An arginine in a loop gives this site its character: a second arginine lies two positions further along the chain, and a third reaches in from a neighbouring helix. The target was a DUF3088 family protein from Bacteroidota, and the binder was a nanobody, whose three variable loops (CDR1 to CDR3) did most of the touching. Everything said here about structure or binding was computed; none of it was measured at the bench.

Target sequence: MALKATIHKDRLFLLNPNFKDERLGAESQFYFCPFNAMLEGVLHYYPELKDKLDITYVDFPRPRKPIIHFLGEENQGTPVLVLPSGQEHSTQLPVQQYRENRFIHGSEGIAAYLAEKYGIALIHP
Starting nanobody, the first parent sequence: QVQLVESGGGLVQAGGSLRLSCAASGRLFRAYDFGWFRQAQGKEREFVATITAGVGETYYTNSVKGRFTISRDDATNTVYLQMNSLKPEDTAIYYCAAGESGASNSYDKPENYLYWGQGTQVTVSS

Folding the sequences together gives this model.
Amino acid sequence: MALKATIHKDRLFLLNPNFKDERLGAESQFYFCPFNAMLEGVLHYYPELKDKLDITYVDFPRPRKPIIHFLGEENQGTPVLVLPSGQEHSTQLPVQQYRENRFIHGSEGIAAYLAEKYGIALIHP
Amino acid sequence: QVQLVESGGGLVQAGGSLRLSCAASGRLFRAYDFGWFRQAQGKEREFVATITAGVGETYYTNSVKGRFTISRDDATNTVYLQMNSLKPEDTAIYYCAAGESGASNSYDKPENYLYWGQGTQVTVSS
């Protein structure tokens, strides 16, 4: 009998910087993702969030097993935030669902969620 | 925030061609994946094509493969859908969509695109 994972804190998956993208060839440059970098900046501005979130870093290549565990093979993109079980949220947030786990893909949706829940500043338009 | 404005729709006879354009405004155009979706009257919105950031990988729904070509011009912040050999069943409102690039297998899900244009009507007469 498989035990069901219960999430007690928001779980944020971020992408490690300085990755190569093999689709660009063997001589490709090192890159960082600007969307993951924006959330790193948010964590820098509001370091108290680090005590409120479970933060996990993944490398660029697939499979991204820590994400797959919660969201399946088709939802491996970063940044992604998995909400705690039973978490209420406004209907304006782009929340998706895979089995019992609810999640938000993308830096802007995640930042909006963090602002709603933890009271940090909104992204400047 | 990304604002998307489609143009190029219209009425065309079966077998004809149209080129849709999607003008994108906002920052970091080259870091976004872009998709075209369409919605025929009385039907669910369906995936048509996606082009990724970076290398520009393209994906198409089966019914348009070989007839439609998605492309992007990062210098002018514009996405295109060249539609050839149009059929009456291609009649729909066509929407441009943008999502943060994240190397996902879910390029055909509308939920993975945060920004959407207002749509442009394409009508293919027999």
């Amino acid at each position: 009998m498989a035990l069901k994972a219960t999430i007690h804190k928001d779980r944020l998956f971020l992408l490690n910087p300085n990755f190569k993208d093999e689709r660009l060839g063997a001589e490709s440059q090192f890159y960082f993702c600007p969307f993951n970098a924006m959330l790193e900046g948010v964590l820098h501005y509001y370091p108290e969030l680090k005590d409120k979130l479970d933060i996990t870093y993944v490398d660029f290549p697939r499979p991204r097993k820590p994400i797959i565990h919660f969201l399946g093979e088709e939802n491996q993109g970063t940044p992604v935030l998995v909400l705690p079980s039973g978490q209420e949220h406004s209907t304006q947030l782009p929340v998706q669902q895979y089995r019992e786990n609810r999640f938000i893909h993308g830096s802007e949706g995640i930042a909006a969620y963090l602002a709603e829940k933890y009271g940090i500043a909104l992204i400047h338009p | 925030q990304v604002q998307l404005v489609e143009s190029g729709g219209g009425l065309v006879q079966a077998g004809g061609s149209l080129r849709l354009s999607c003008a994108a405004s906002g920052r970091l155009f080259r870091a976004y994946d872009f998709g075209w979706f369409r919605q025929a009257q009385g039907k669910e919105r369906e995936f048509v094509a996606t082009i990724t950031a970076g290398v520009g990988e393209t994906y198409y729904t089966n019914s348009v493969k070989g007839r439609f070509t998605i492309s992007r011009d990062d210098a002018t912040n514009t996405v295109y859908l060249q539609m050839n050999s149009l059929k009456p069943e291609d009649t729909a409102i066509y929407y441009c969509a943008a999502g943060e690039s994240g190397a996902s297998n879910s390029y055909d899900k509308p939920e993975n695109y945060l920004y959407w244009g207002q749509g442009t009507q394409v009508t293919v007469s027999s």

Residues were counted straight along each chain, not by an antibody scheme. The three arginines were Arg62, Arg64 and Arg23 of the target. Beside them lay a greasier patch around Pro34 and Phe35, the short strand residue His105, and the loop from Glu74 to Pro79. In the starting model, CDR1 of the binder covered the greasy patch, CDR2 met Arg23, and the long CDR3 crossed the rest.

The first variant carried three swaps: L28P in CDR1, E57D in CDR2 and E100Q in CDR3. Leu28 had packed against the target's Pro34, and Glu57 had made only slight contact with Arg23. Glu100 had packed on Phe35, Gly106 and Ser107 and hydrogen-bonded to Ser107 and to the backbone of Ser107 and Glu108, though its charge sat close to that of Glu108. The variant ranked far worse, and the parent sequence stayed. The model gave no trustworthy placement for it, so contacts could not explain the result or say which swap mattered.

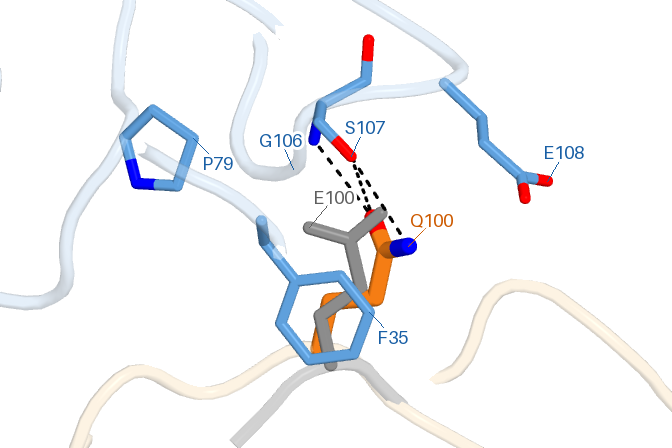
E100Q, with the old side chain in gray, the new one in orange and target residues including Phe35, Ser107 and Glu108 in blue. Here and below, any dashes link polar atoms that lie close in one sampled model; some don't hold up in repeat predictions, and the text doesn't count them.

Next came a single swap in CDR3, N105D. Asn105 had hydrogen-bonded to the target's Arg62. The predicted effect was positive, and N105D joined the parent sequence. Asp105 formed a salt bridge with Arg62, packed on Glu74 and Gln76, and hydrogen-bonded to the backbone of Gln76. The likely reason was charge: a negative side chain suits an arginine better than a neutral one.

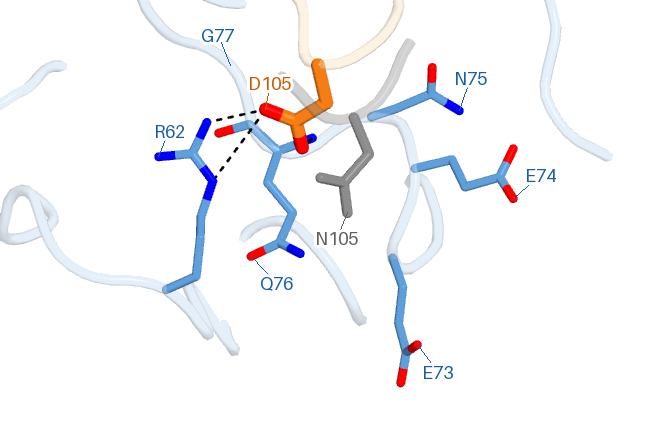
N105D, drawn with target residues including Arg62, Glu74 and Gln76.

The next variant combined G99L, G102D and K109R, all in CDR3. Gly99 and Lys109 had made no lasting contact with the target, while Gly102 had paired backbone to backbone with Thr78. The variant ranked better, and all three swaps were carried forward. Asp102 kept the backbone pairing, added salt bridges to Arg62 and Arg64, and hydrogen-bonded to both the side chain and the backbone of Thr78. Arg109 hydrogen-bonded to Asn75; Leu99 still found no steady partner. Asp105 lost its contacts with Gln76. The new charge facing two arginines probably helped, but the swaps were never separated.

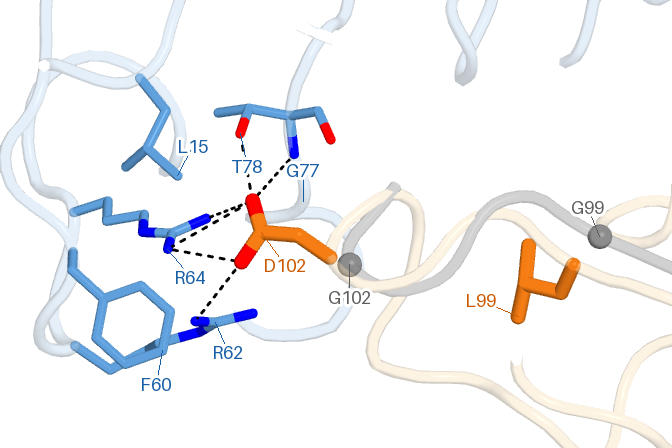
G102D and G99L, drawn with target residues including Arg62, Arg64 and Thr78.

L28Y was then tried alone. Leu28, in CDR1, packed on the target's Pro34. The predicted effect was negative, and the parent sequence was kept. Tyr28 held no steady contact with the target, so the likely cost was the lost greasy packing on Pro34.

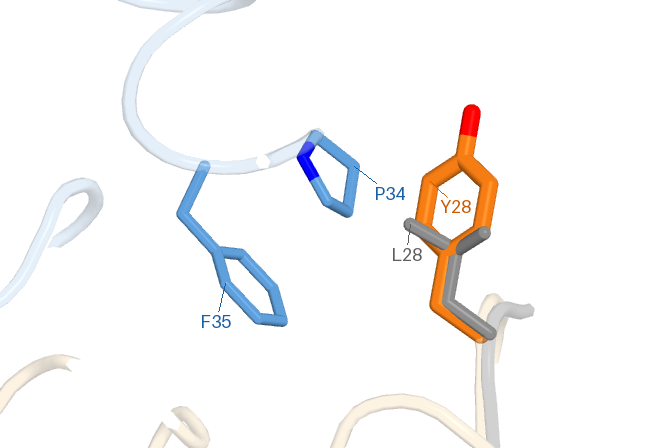
L28Y, drawn with the target's Pro34 and Phe35.

Two neighbours in CDR3 changed together in the next variant, S104R and D105P. Ser104 had brushed Gly77 and His105, and Asp105 held the salt bridge with Arg62. The variant ranked worse and was set aside. Arg104 sat near Arg23 and Arg62, like charge facing like, and Pro105 kept only slight contacts with Arg62, Glu73 and Gln76. Losing a negative charge and adding a positive one beside arginines plausibly hurt, though the share of each swap was unknown.

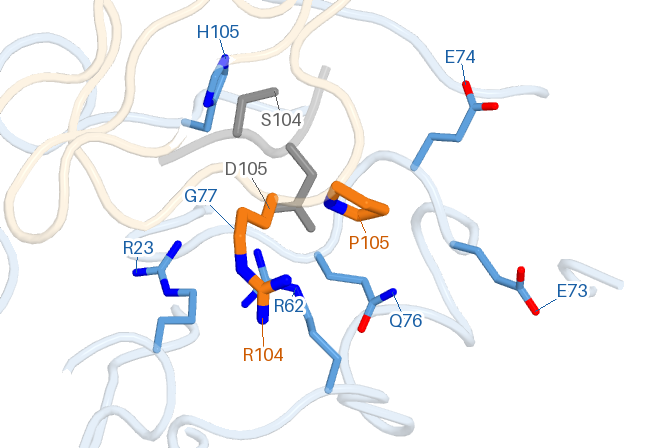
D105P and S104R, drawn with target residues including Arg23, Arg62 and Gln76.

A31L in CDR1 was paired with E100W in CDR3. Ala31 packed on the target's Phe35; Glu100 packed there too and supplied the hydrogen bonds to Ser107 and the backbone of Glu108. The predicted effect was strongly negative, so the parent sequence stood. Leu31 packed on Leu24 instead, and Trp100 packed on Cys33 and Phe35 but made none of the old hydrogen bonds. Tryptophan's large, mostly nonpolar side chain probably could not replace them, although A31L may have contributed.

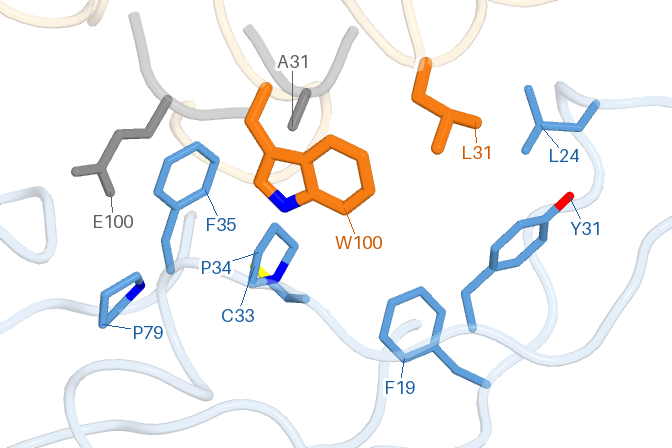
E100W and A31L, drawn with target residues including Leu24, Cys33 and Phe35.

The next variant joined V55A in CDR2 to L114Q near the end of CDR3. Val55 packed on the target's Arg23 and Leu24, and Leu114 on Pro94. The predicted effect was positive, and both swaps entered the parent sequence. Ala55 touched only Arg23, Gln114 made slight contact with His105 and Gly106, and the binder's Glu57 now packed on Arg23. With as much packing lost as gained, the contacts did not clearly explain the improvement, nor did they show which swap deserved it.

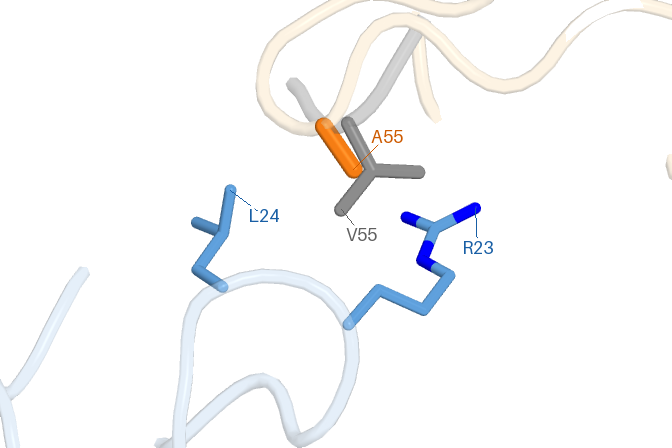
V55A, drawn with the target's Arg23 and Leu24.

A55K, D102R and S104H came next. Ala55 packed on Arg23, Asp102 held Arg62, Arg64 and Thr78, and Ser104 made only slight contacts. This variant ranked far worse and was dropped. Lys55 packed on Arg23 and Leu24 and hydrogen-bonded to the backbone of Arg23. Arg102 found His105 and Gly77 but gave up both salt bridges, and Glu57 lost its own with Arg23. Adding positive charge to an arginine-rich surface was the likely fault, with no single swap isolated.

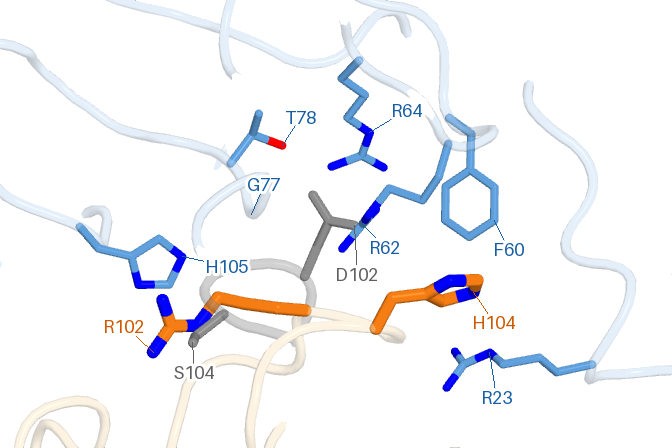
D102R and S104H, drawn with target residues including Arg62, Arg64 and His105.

The following variant held Y32K in CDR1 with L99D and D105Y in CDR3. Tyr32 packed on the target's Phe35, Leu99 grazed His105, and Asp105 bridged to Arg62. The predicted effect was strongly negative, leaving the parent sequence as it was. No reliable placement emerged, so there were no new contacts to interpret.

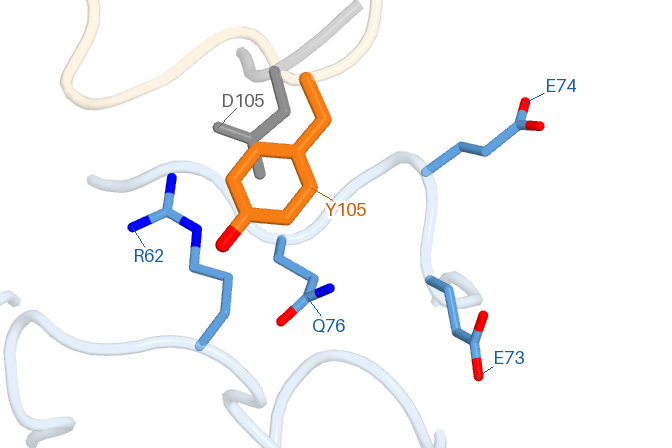
D105Y, with the variant laid onto the earlier design's pose and target residues including Arg62, Glu74 and Gln76 drawn.

S104Y and Y115R, both in CDR3, were tried together. Ser104 had only slight contacts, whereas Tyr115 packed on and hydrogen-bonded to the target's Glu108. The variant ranked worse and was not kept. Tyr104 packed on Arg23 and Arg62, and Arg115 made a salt bridge with Glu108. Yet Asp102 and Ala103 lost their backbone pairing with Thr78, a plausible reason that the new contacts did not pay.

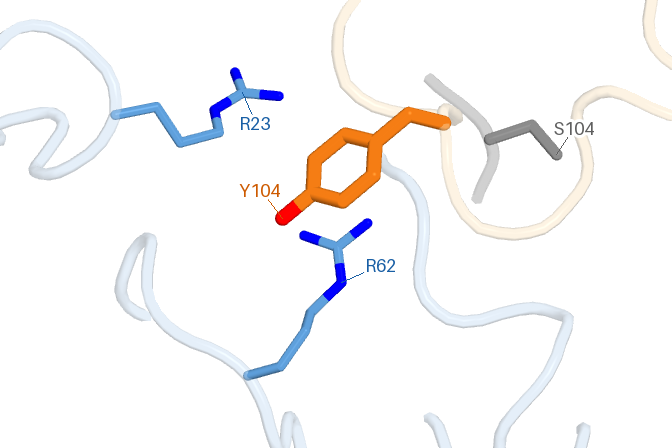
S104Y, with the old binder laid onto the new pose and the target's Arg23 and Arg62 drawn.

Y32W was a lone swap in CDR1, where Tyr32 packed on Phe35. The predicted effect was neutral, and the parent sequence kept its tyrosine. Trp32 packed on Phe35 as well, presumably because either aromatic ring suits that partner.

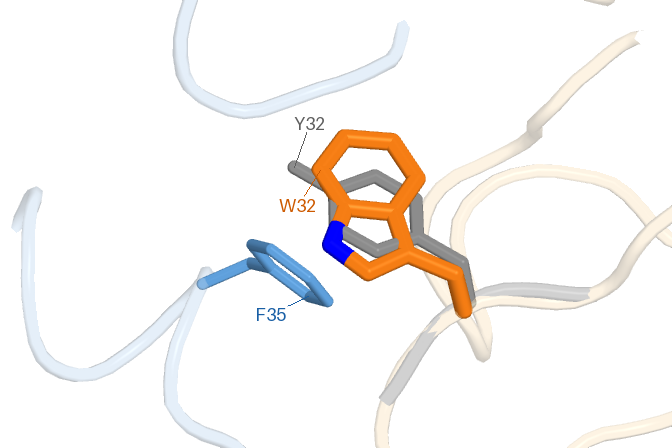
Y32W, drawn with the target's Phe35.

L28Y returned, now with N112I in CDR3. Leu28 packed on Pro34; Asn112 hydrogen-bonded to Gln96 and His105 and packed on the latter. The pair ranked worse, and neither swap was carried forward. Tyr28 again found no steady contact, and Ile112 only grazed Gln96. An isoleucine side chain cannot hydrogen-bond, which probably added to the cost already seen for L28Y alone.

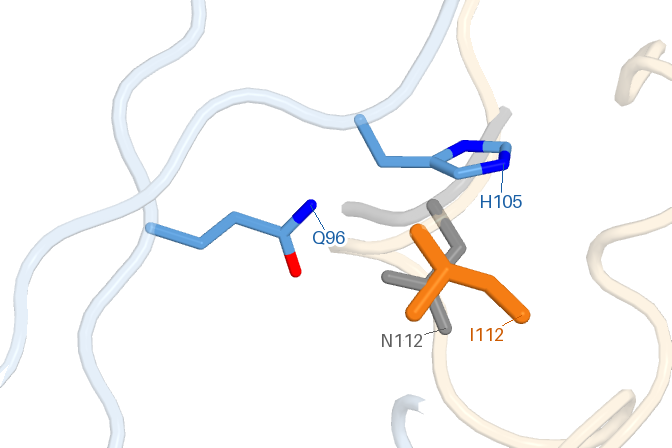
N112I, drawn with the target's Gln96 and His105.

The next variant combined E57Y in CDR2 with A103S and S104R in CDR3. Glu57 packed on and salt-bridged to Arg23, Ala103 used its backbone to bond with Thr78 and His105, and Ser104 touched little. The predicted effect was strongly negative, and the parent sequence remained. Tyr57 still packed on Arg23 but without a salt bridge, Ser103 hydrogen-bonded to His105 but lost Thr78, and Arg104 sat near Arg23. The shift towards positive charge around Arg23 was a likely cause, though the three swaps could not be told apart.

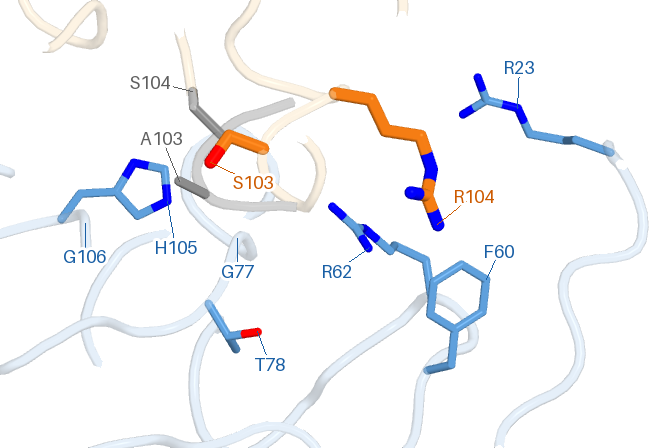
A103S and S104R, drawn with target residues including Arg23, Thr78 and His105.

R109K was tested by itself in CDR3. Arg109 made slight contact with the target's Glu74 and Asn75. It ranked about the same, so arginine stayed. Lys109 formed a salt bridge with Glu74, while the binder's Glu111 lost its packing on Gln96. Both side chains are positive, which probably explains the small difference.

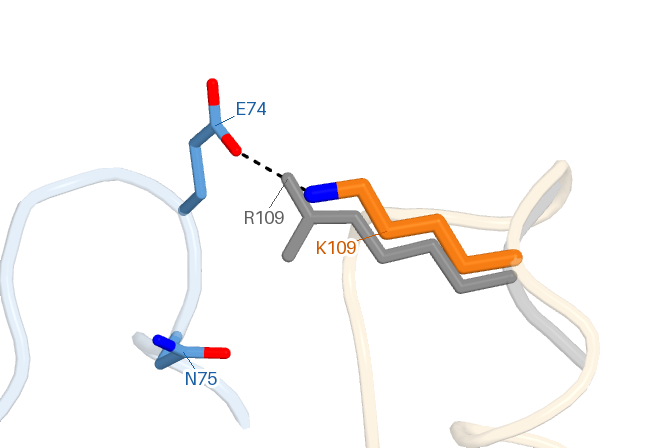
R109K, drawn with the target's Glu74 and Asn75.

Y32V in CDR1 was combined with S104H in CDR3. Tyr32 packed on Phe35, and Ser104 made its usual slight contacts. The variant ranked far worse and went no further. Val32 hardly met Phe35, His104 only grazed Arg23 and Arg62, and Ala103 lost its pairing with Thr78. Losing the aromatic ring at position 32 was a likely part of the problem, but S104H could not be excluded.

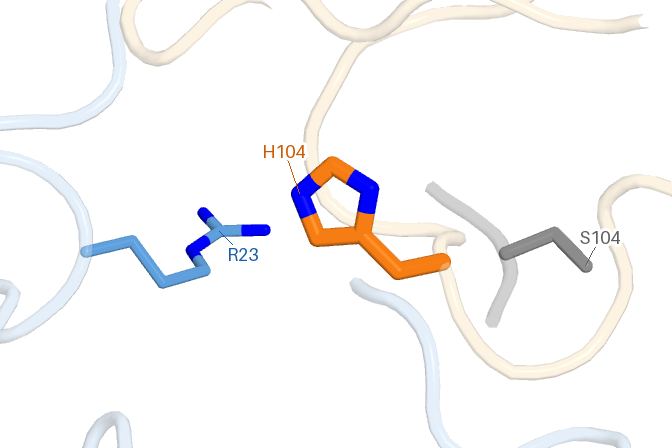
S104H, with the old binder laid onto the new pose and the target's Arg23 drawn.

Three CDR3 positions changed next: L99V, D102F and E111R. Leu99 grazed His105, Asp102 held Arg62, Arg64 and Thr78, and Glu111 packed on Gln96. The predicted effect was strongly negative, and the parent sequence was retained. Phe102 packed on Phe19, Cys33 and Phe60 and kept its backbone pairing with Thr78, but both salt bridges vanished. Val99 behaved like Leu99, and Arg111 made only slight contacts. Greasy packing probably did not repay the lost charge pairing, with the other swaps still in doubt.

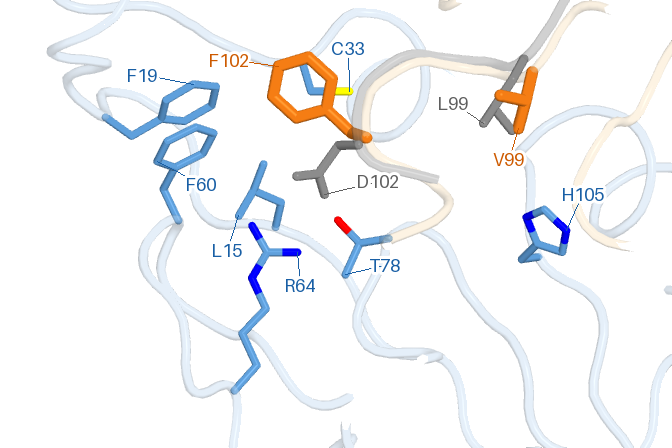
D102F and L99V, drawn with target residues including Cys33, Phe60 and Arg64.

S106N, E111K and Y115W, also in CDR3, formed another variant. Ser106 hydrogen-bonded to the backbone of Glu74, Glu111 packed on Gln96, and Tyr115 packed on and hydrogen-bonded to Glu108. It ranked about the same and did not replace the parent sequence. Asn106 kept its bond and added one to Asn75, Lys111 gained a hydrogen bond to the backbone of Val95, and Trp115 kept the packing but lost the hydrogen bond. Gains and losses may have cancelled.

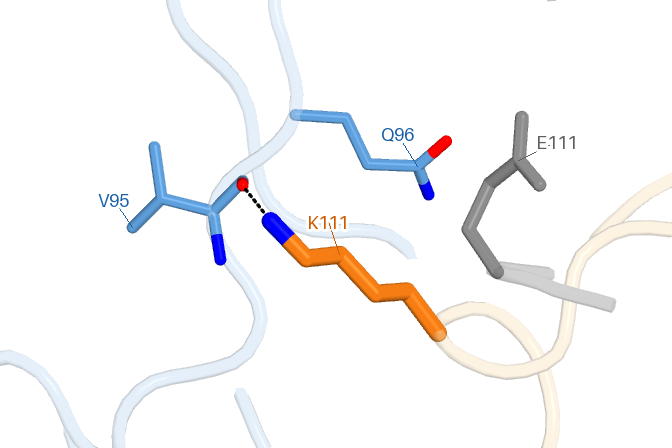
E111K, drawn with the target's Val95 and Gln96.

Then came E100D, D102T and N112G. Glu100 bonded with Ser107 and the backbone of Glu108, Asp102 held the two arginines and Thr78, and Asn112 bonded with Gln96 and His105. The variant ranked far worse and was discarded. Again the model offered no dependable placement, so the contacts could not say why, or which swap was to blame.

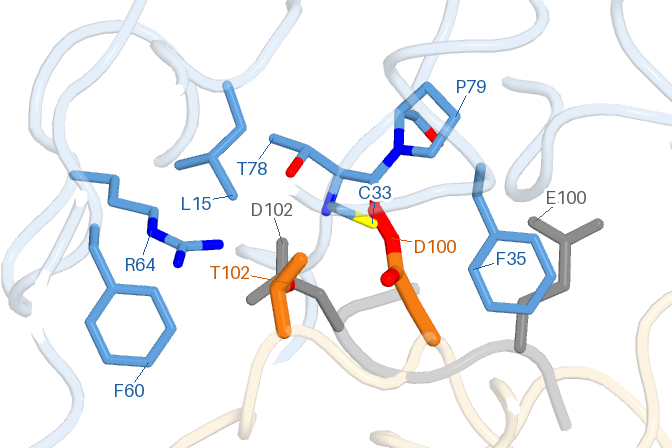
E100D and D102T, drawn with target residues including Phe35, Arg64 and Thr78.

The overall best was therefore the parent sequence completed by V55A and L114Q, which also carried N105D, G99L, G102D and K109R. It ranked far better than the starting nanobody, with a confidently predicted interface.

Final nanobody sequence: QVQLVESGGGLVQAGGSLRLSCAASGRLFRAYDFGWFRQAQGKEREFVATITAGAGETYYTNSVKGRFTISRDDATNTVYLQMNSLKPEDTAIYYCAALESDASDSYDRPENYQYWGQGTQVTVSS

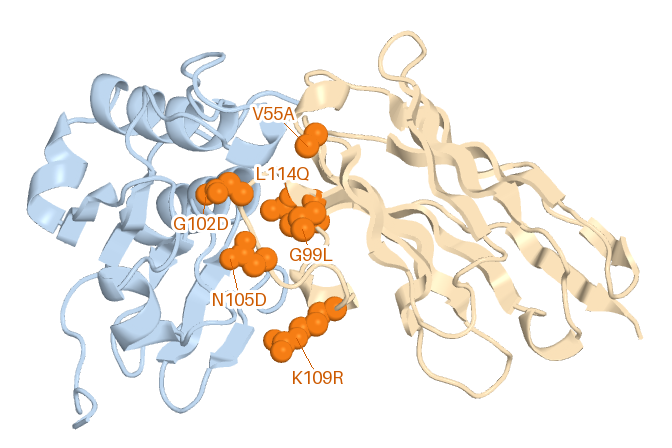
The whole final complex, with the target in pale blue, the binder in pale orange and the side chains that differ from the start as orange spheres.

What did the predictions favor against this target? Above all, negative charge facing its arginines. Asp105 opposite Arg62 had the clearest support, because N105D was tested alone. Asp102, between Arg62 and Arg64, and Glu57, against Arg23, fitted the same pattern, but their swaps always came in company. Glu100 also looked worth keeping for its bonds around Ser107: glutamine, tryptophan and aspartate there all appeared in variants that ranked far worse, though never alone.

The greasy patch favored leucine at position 28, against Pro34, and tyrosine or tryptophan at 32, against Phe35. Asn112 was best left polar, to reach Gln96 and His105, with the caution that its swaps too were never isolated. Position 109 accepted either arginine or lysine. Small residues served at 55 and 104; the case for alanine at 55 was tied to L114Q, and every larger side chain tried at 104 came in a variant that ranked worse.

The main thing to avoid was extra positive charge near Arg23, Arg62 and Arg64. The next was trading the charged contacts of CDR3 for bulk or grease, even where the new side chain found something to pack against.